Researcher: The target is a bacterial ASCH domain-containing protein: MKGLIIKPNWADLILSGKKTWEIRGSNTKIRGTIALIKSGTGMIFGTAVLTKSFHVTQTALDQGFRNHRIPETVEITYEKPHVWELTAVKRFEEPIPYTHPKGAVIWVNLPDELF

The starting minibinder is: QNLADAFPFSGTEEEEAVKDFLELVWKGLEDDQKERLRKALKGLEDLELEFESEDGAKWKLEIRRKGDRLYIKLEAKDADGEEYEDSYWVRV

The predicted pose of the binder on its target:
Amino acid sequence: MKGLIIKPNWADLILSGKKTWEIRGSNTKIRGTIALIKSGTGMIFGTAVLTKSFHVTQTALDQGFRNHRIPETVEITYEKPHVWELTAVKRFEEPIPYTHPKGAVIWVNLPDELF
Amino acid sequence: QNLADAFPFSGTEEEEAVKDFLELVWKGLEDDQKERLRKALKGLEDLELEFESEDGAKWKLEIRRKGDRLYIKLEAKDADGEEYEDSYWVRV
Repeated sequence: MKGLIIKPNWADLILSGKKTWEIRGSNTKIRGTIALIKSGTGMIFGTAVLTKSFHVTQTALDQGFRNHRIPETVEITYEKPHVWELTAVKRFEEPIPYTHPKGAVIWVNLPDELF
Repeated sequence: QNLADAFPFSGTEEEEAVKDFLELVWKGLEDDQKERLRKALKGLEDLELEFESEDGAKWKLEIRRKGDRLYIKLEAKDADGEEYEDSYWVRV
């Protein structure tokens, strides 16, 4: 299973179900169930289903607060921002530890046995 | 020596997200690669680095200065052949 590394504050909004649009700098072909990792914790906090990836305009970002939950005070610096749409969030009662592979960024390949 | 001591960013929240990403990159680098990354983040030279993670993903980091900004691009192909990339603009 692939784990997505997310800054803890954004990860909490996803895990609560409030944030369905994760904003990233490129398209992804990854679909289906992913693990949600809070960066810096060495822990998996839940899962979501990645359903769509699409490029967005600044207008769509300005109008999309209900989905992305990014305040207007936060500058988005991606050259080509994309929405990775996350649904079917499941928050674990207890986070699951994992071993972070040295040099892994953005995505982590997780043993299926952890789940 | 950590990336935070070498980082020239102004401290906006979005720059902190780019910094968090680059810290993961930094932890995977050898000392000579770390020095090259540090110079690139100060806008002193352009950078291209290729790296293989312990889980078999391969990635390329590009940093180029364009005026008062840096263009930072990460390209990666994981062990399963899935490709992804991110690119960022950061003020220096």

All structures and binding effects here are computed predictions, not measurements.

What comes of changing the binder's phenylalanine 21 to alanine, phenylalanine 51 to valine and glutamate 54 to phenylalanine?

Modeller: The mutant ranks lower than the start, which remains the incumbent. Helix 1 and strand 1 each lose an aromatic ring, and a loop gains one. Neither design is placed reliably on the target, so contacts cannot explain the difference.

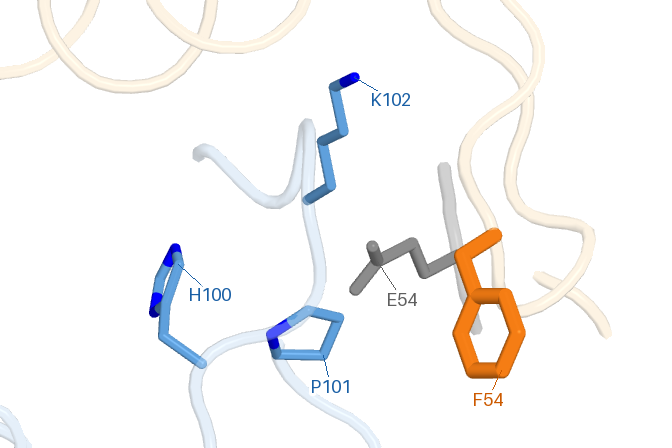
Binder glutamate 54 to phenylalanine, old side chain gray and new orange, with target His100, Pro101 and Lys102 in blue. Only one of the repeated predictions is pictured each time, with dashes for its possible hydrogen bonds; the text goes by what most predictions agree on, which may be fewer bonds.

Researcher: What about aspartate 20 to asparagine, leucine 24 to serine and tryptophan 89 to glutamate?

Modeller: These edits are predicted to weaken binding and are dropped. Helix 1 loses a charge and a hydrophobic side chain, while strand 4 trades a ring for an acid. The pose stays uncertain, leaving the cause open.

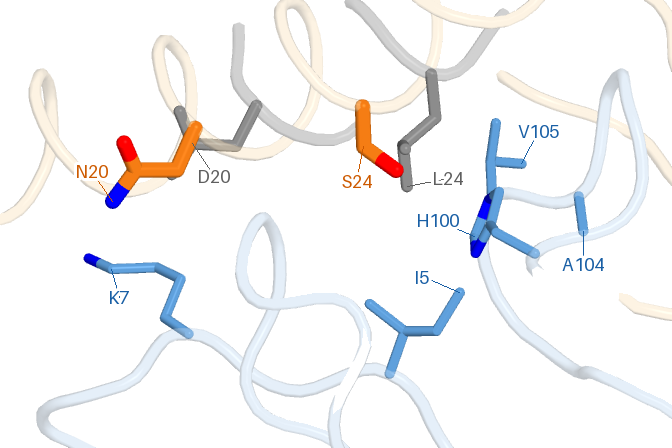
Binder leucine 24 to serine and aspartate 20 to asparagine, with target Ile5, Lys7, His100 and Val105.

Researcher: And leucine 74 to aspartate, aspartate 86 to glycine and tryptophan 89 to serine?

Modeller: The calculation disfavors them, so the start stays. There is still no dependable pose to interpret, though aspartate and glycine generally suit strands poorly and might unsettle binder strands 3 and 4.

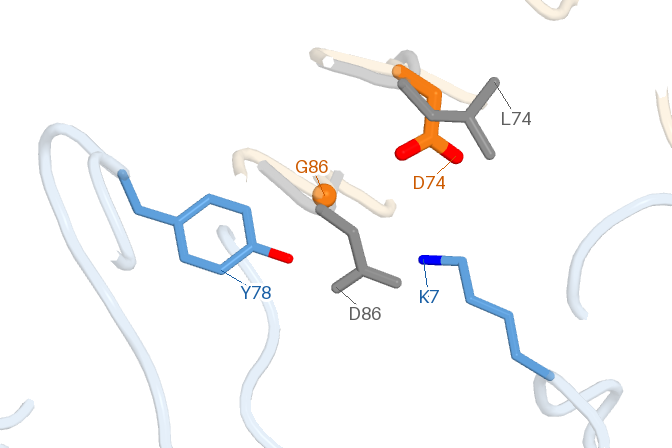
Binder aspartate 86 to glycine and leucine 74 to aspartate, the old binder overlaid on the new pose, with target Lys7 and Tyr78.

Researcher: How does alanine 79 to glutamate fare with tryptophan 89 to alanine?

Modeller: It ranks higher and becomes the incumbent. The binder now adopts a credible pose, yet neither its loop Glu79 nor its strand 4 Ala89 consistently touches the target. Removing the bulky ring may let that strand settle, but the edits are not tested separately.

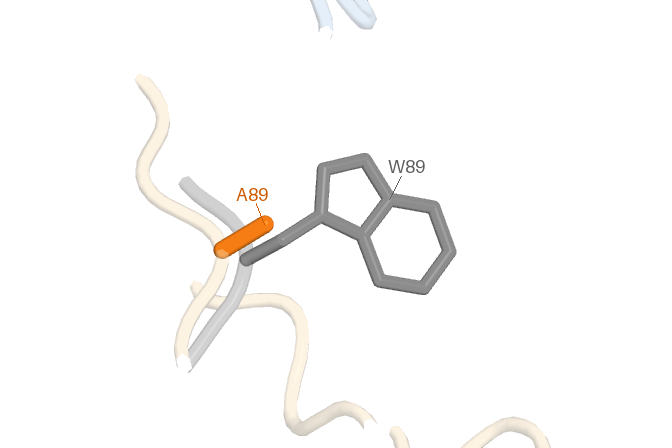
Binder tryptophan 89 to alanine, the old binder overlaid on the new pose, with no target residue near enough to draw.

Researcher: What about serine 53 to asparagine, glutamate 83 to serine and glutamate 85 to tyrosine?

Modeller: Together they are predicted to strengthen binding, and all carry forward. On binder strand 4, Tyr85 keeps the backbone hydrogen bond to target Ser26, now rests against that residue, and pairs its backbone with target Gly25. Binder Ser83 only grazes the target, and position 53 on strand 1 leaves target Gly103. Elsewhere, binder Glu30 gains a salt bridge to target Lys102. Tyrosine's preference for strands may help, although its share is unknown.

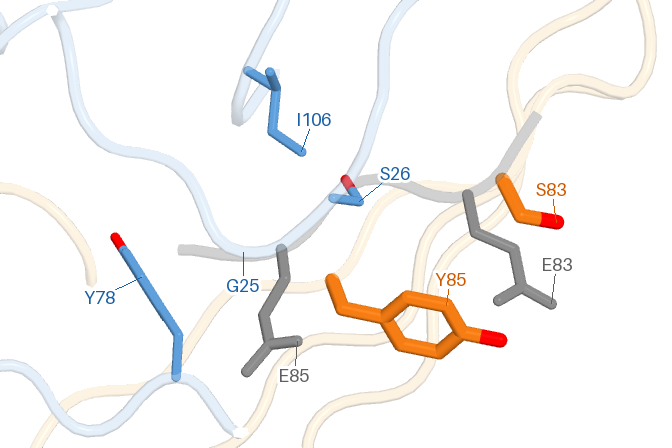
Binder glutamate 85 to tyrosine and glutamate 83 to serine, with target Gly25, Ser26, Tyr78 and Ile106.

Researcher: And leucine 24 to phenylalanine, tyrosine 84 to phenylalanine and alanine 89 to serine?

Modeller: That mutant ranks far lower and is set aside. It has no reliable pose. In the incumbent, Tyr84 on strand 4 hydrogen-bonds to target Thr28 and Trp107 and nestles against both, along with target Trp84 and Ile106. Binder Leu24 fits against target Ile5, His100 and Val105, while binder Ala89 is peripheral. Losing the tyrosine hydroxyl or crowding the leucine's site could each be costly.

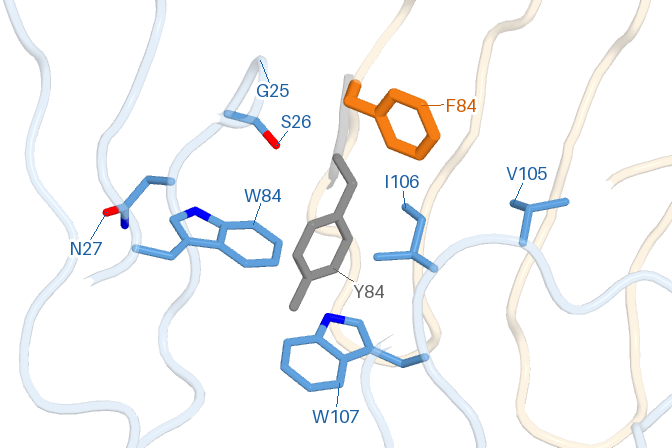
Binder tyrosine 84 to phenylalanine, with target Ser26, Trp84, Ile106 and Trp107.

Researcher: What follows from glutamate 30 to lysine with tyrosine 84 to serine?

Modeller: The pair is predicted to weaken binding greatly, and the incumbent stands. The pose becomes uncertain. Lysine reverses the binder loop charge that paired with target Lys102, and serine removes the ring lying against the target's tryptophans. Either could contribute.

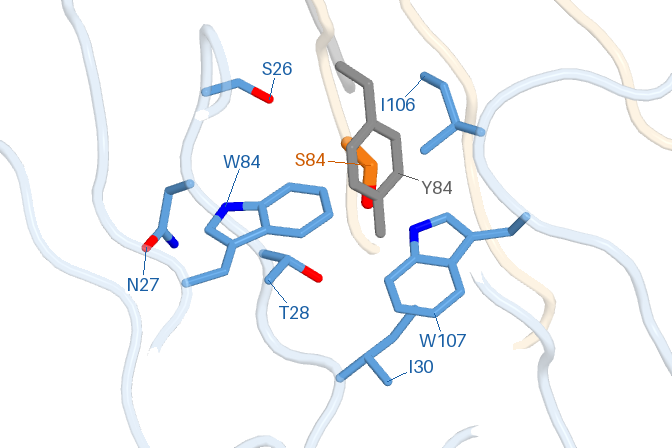
Binder tyrosine 84 to serine, with target Thr28, Trp84, Ile106 and Trp107.

Researcher: How about tyrosine 84 to aspartate with tyrosine 85 to glutamate?

Modeller: This is strongly disfavored by the calculation and is dropped. Neighboring rings on binder strand 4 become acids, and no trustworthy pose remains. Burying aspartate beside target Trp84, Ile106 and Trp107 would probably cost it its water without supplying a countercharge.

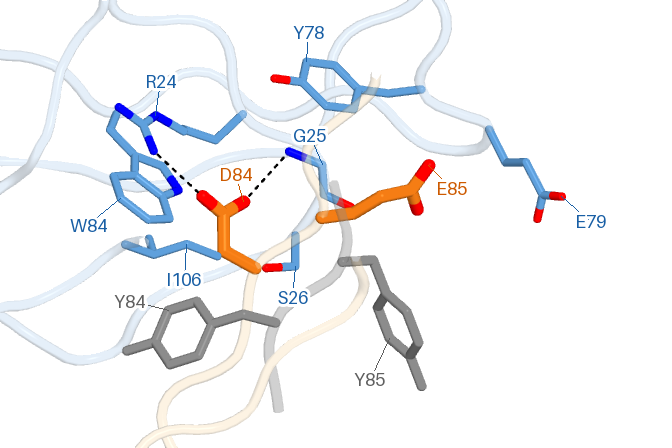
Binder tyrosine 84 to aspartate and tyrosine 85 to glutamate, with target Gly25, Ser26, Trp84 and Ile106.

Researcher: And lysine 27 to glutamate with tryptophan 59 to asparagine?

Modeller: These are predicted to boost binding, giving a new incumbent. On binder strand 2, Trp59 hydrogen-bonds to the backbone of target Gly103 and leans on Val105, whereas the asparagine merely brushes Gly103. Binder Asn53 now meets target Gly103 and Ala104, and binder Glu54 meets Pro101, though the binder's Glu30 salt bridge goes. Less bulk may let this target loop settle, and Glu27 on binder helix 1 may suit the positive target Lys102 despite scarcely touching it.

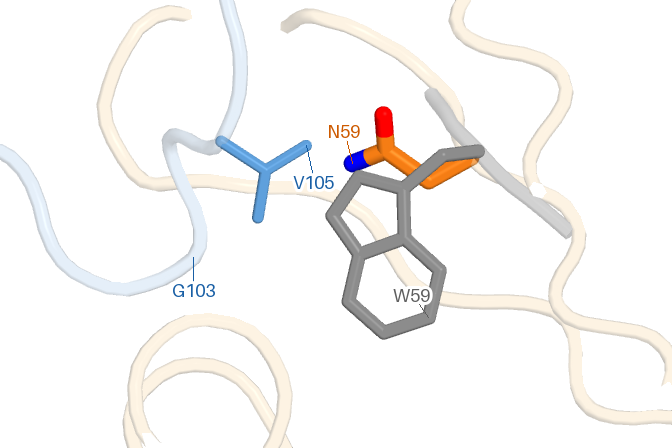
Binder tryptophan 59 to asparagine, with target Gly103 and Val105.

Researcher: What about leucine 74 to phenylalanine and glutamate 79 to tyrosine?

Modeller: The mutant ranks lower and is not kept. On binder strand 3, Phe74 reaches target Ile106 as well as Val105. However, the incumbent's Glu79 by now has a salt bridge to target Lys2 and a hydrogen bond to target Asn109, and tyrosine loses both. The added hydrophobic contact may not repay that loss.

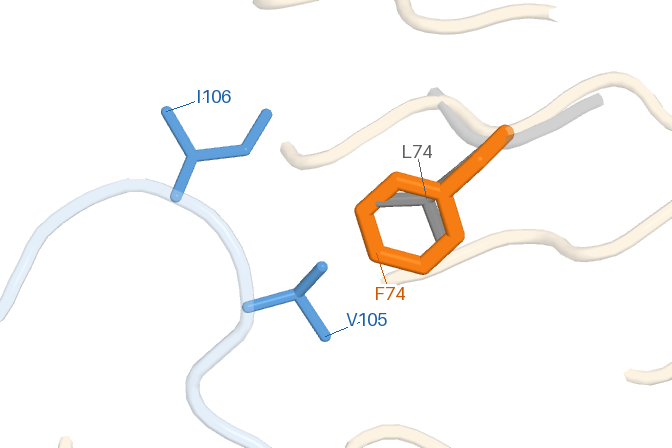
Binder leucine 74 to phenylalanine, with target Val105 and Ile106.

Researcher: How do asparagine 53 to tryptophan and alanine 89 to tryptophan fare?

Modeller: They are predicted to diminish binding sharply, so the incumbent holds. Binder Trp53 lies against target Lys102 and Gly103, giving up Ala104, and binder Trp89 rests on target Thr77. Meanwhile, binder Glu54 loses its contact with target Pro101 and its backbone pairing with Lys102. This suggests that the added bulk disturbs the fit along the target loop.

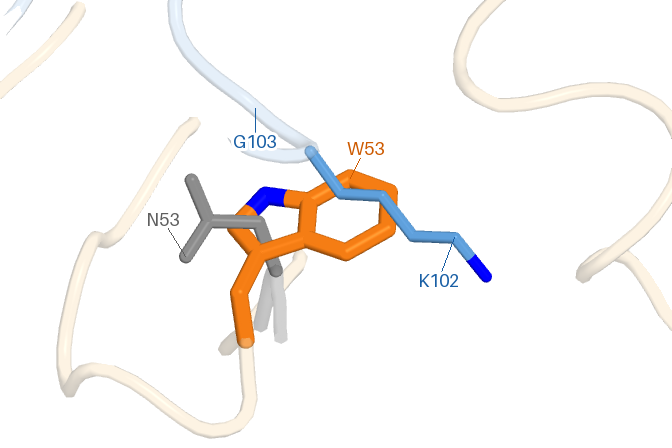
Binder asparagine 53 to tryptophan, the old binder overlaid on the new pose, with target Lys102 and Gly103.

Researcher: And tyrosine 84 to serine with tyrosine 85 to glutamate?

Modeller: The calculation disfavors the pair, and neither stays. Binder Ser84 touches target Ile106 and hydrogen-bonds to Trp107, but lacks tyrosine's bond to Thr28 and its broad contact with the tryptophans. Binder Glu85 preserves the contacts with target Ser26, so position 84 seems the likelier cause, although salt bridges also rearrange elsewhere.

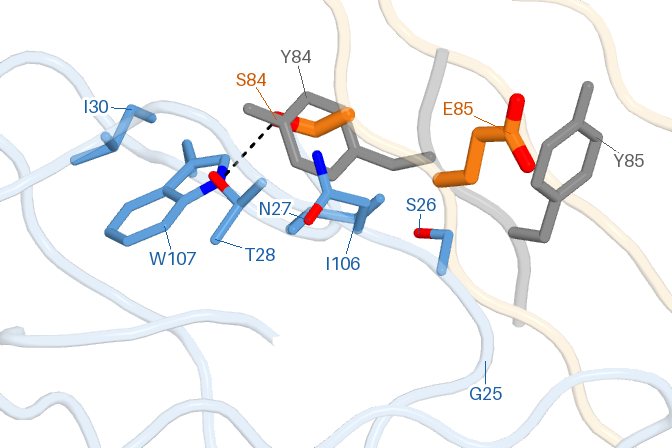
Binder tyrosine 84 to serine and tyrosine 85 to glutamate, with target Ser26, Thr28, Ile106 and Trp107.

Researcher: What about aspartate 20 to asparagine, asparagine 53 to leucine and aspartate 86 to leucine?

Modeller: This mutant ranks much lower and is discarded. Binder Leu86 trades a hydrogen bond to target Tyr78 for hydrophobic contact with Val105 and Ile106. Binder Leu53 loses target Ala104, and position 20 loses a faint touch on target Ser39. The pose shifts, separating binder Leu24 from target Val105 and binder Phe51 from target Gly103, so the new packing may come at the expense of the wider fit.

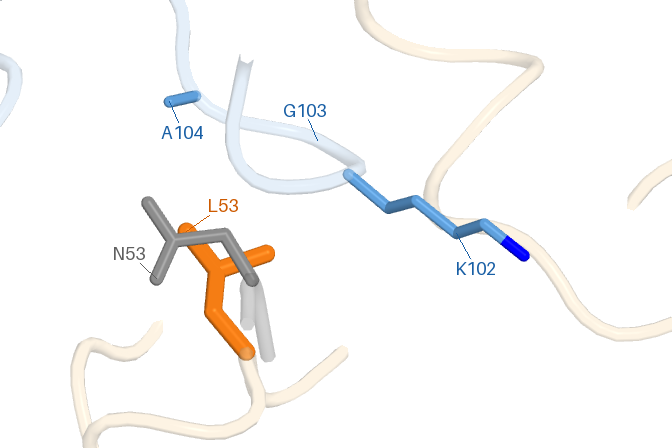
Binder asparagine 53 to leucine, with target Lys102, Gly103 and Ala104.

Researcher: And tyrosine 84 to aspartate with tyrosine 88 to valine?

Modeller: They are predicted to weaken binding severely, leaving the incumbent in place. The mutant cannot be positioned with confidence. On binder strand 4, Tyr88 only skims target Thr77, so replacing the well-packed Tyr84 with a charge is the more plausible cause.

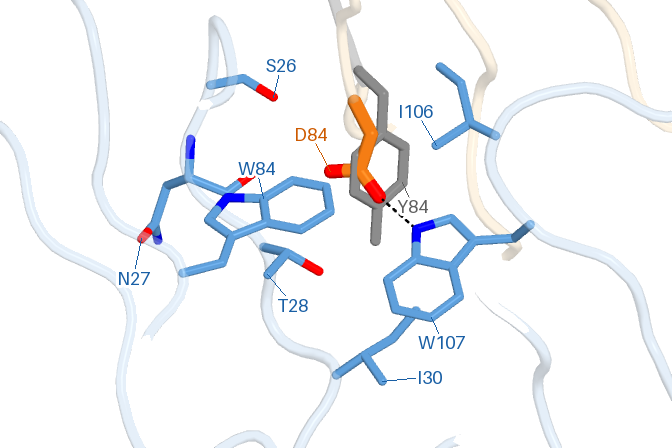
Binder tyrosine 84 to aspartate, with target Thr28, Trp84, Ile106 and Trp107.

Researcher: How about glycine 28 to leucine with asparagine 53 to serine?

Modeller: The combination is heavily disfavored and dropped. Binder Ser53 retains contact with target Gly103 and Ala104, while Leu28 on binder helix 1 presses on target Lys102 and Gly103, which glycine hardly reaches. Hydrogen bonds form to Gly103, but binder Ser87 loses its bond to target Thr77. Leucine may crowd the loop, though these mixed changes do not clearly explain so large a fall.

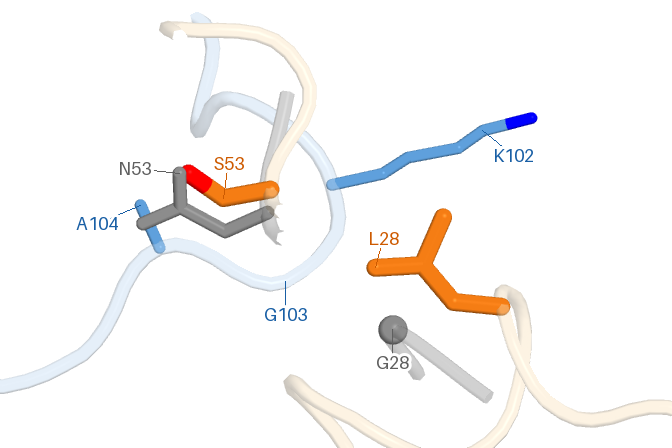
Binder asparagine 53 to serine and glycine 28 to leucine, with target Lys102, Gly103 and Ala104.

Researcher: And asparagine 53 to serine with aspartate 86 to glutamate?

Modeller: This pair is favored by the calculation and becomes the incumbent. Binder Glu86 keeps the hydrogen bond to target Tyr78 and, being a methylene longer, forms a salt bridge with target Arg24 and lies against Ile106. Binder Ser53 still meets target Gly103 and Ala104. The acid's reach plausibly outweighs hydrogen bonds lost elsewhere, but neither edit is isolated. Serine's presence here also points toward Leu28 as the previous mutant's problem.

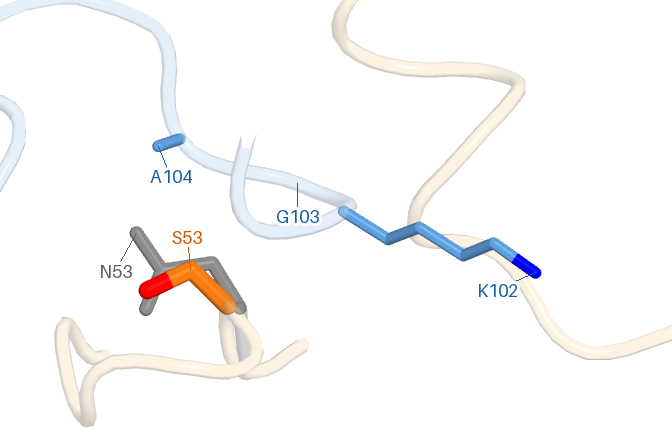
Binder asparagine 53 to serine, with target Lys102, Gly103 and Ala104.

Researcher: What about glycine 28 to leucine, lysine 60 to arginine and glutamate 86 to arginine?

Modeller: These are predicted to diminish binding greatly, and none is kept. Binder Arg86 puts a positive charge beside target Arg24, replacing the salt bridge with likely repulsion, despite a new hydrogen bond to the target Val105 backbone. Binder Leu28 again presses on the target loop and may add to the penalty. Arg60, on binder strand 2, makes no lasting contact.

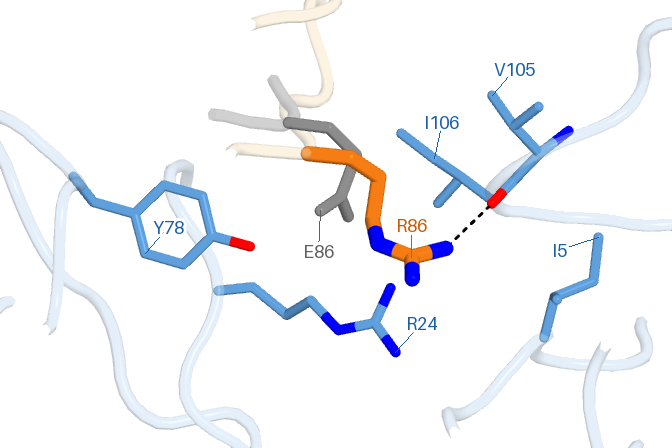
Binder glutamate 86 to arginine, with target Arg24, Tyr78, Val105 and Ile106.

Researcher: And glutamate 54 to leucine with tyrosine 88 to glutamine?

Modeller: The mutant ranks about level, so the incumbent stays. Binder Leu54 loses a side-chain hydrogen bond but still rests on target Pro101 and Lys102 and pairs with the latter's backbone, which needs no acidic side chain. Binder Gln88, like the tyrosine, only brushes target Thr77.

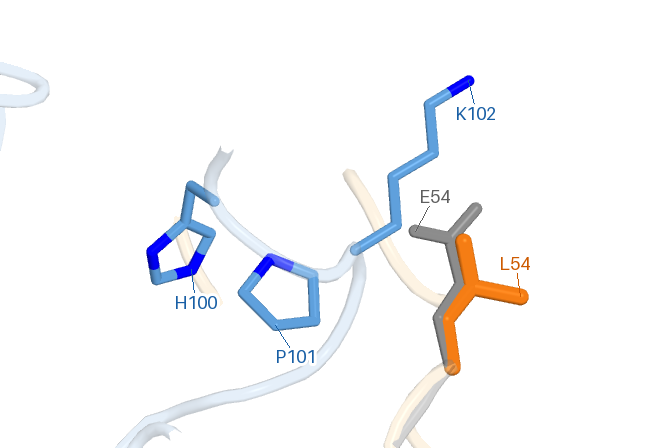
Binder glutamate 54 to leucine, with target His100, Pro101 and Lys102.

Researcher: Which design ranks highest overall?

Modeller: The incumbent, which ranks far above the start: QNLADAFPFSGTEEEEAVKDFLELVWEGLEDDQKERLRKALKGLEDLELEFESEDGAKNKLEIRRKGDRLYIKLEAKDEDGESYYESYAVRV

It differs from the start in having Glu27, Asn59, Glu79, Ser83, Tyr85, Glu86 and Ala89. Position 53 is back to serine.

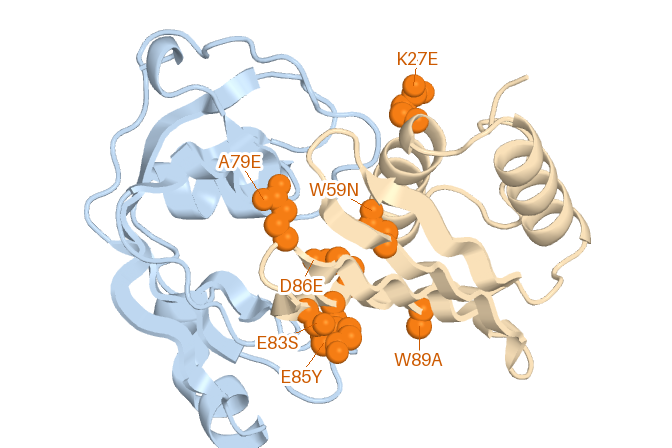
The final complex, target pale blue and binder pale orange, with side chains that differ from the start as orange spheres.

Researcher: What does this target want from a binder?

Modeller: The predictions favor an interface carried largely by binder strand 4, though grouped edits make each position's role an inference. Position 84 suits tyrosine, with its ring against target Trp84, Ile106 and Trp107 and its hydroxyl bonding to Thr28. Position 86 suits an acid that reaches target Arg24 and Tyr78. Alongside, binder Tyr85 covers target Gly25 and Ser26, and binder Ser87 hydrogen-bonds to target Thr77. Binder Arg69, Lys73 and Glu82 complement the charges of target Glu75, Glu79 and Lys29, respectively.

The target loop from His100 to Ile106 appears to prefer hydrophobic support from binder Phe21, Leu24, Phe51 and Leu74, backbone pairing from position 54, and compact residues at 28, 53 and 59. The predictions disfavor mutants that replace binder Tyr84, put a positive charge at 86, or add bulk at 28, 53 or 89, even when the larger side chain makes new contacts.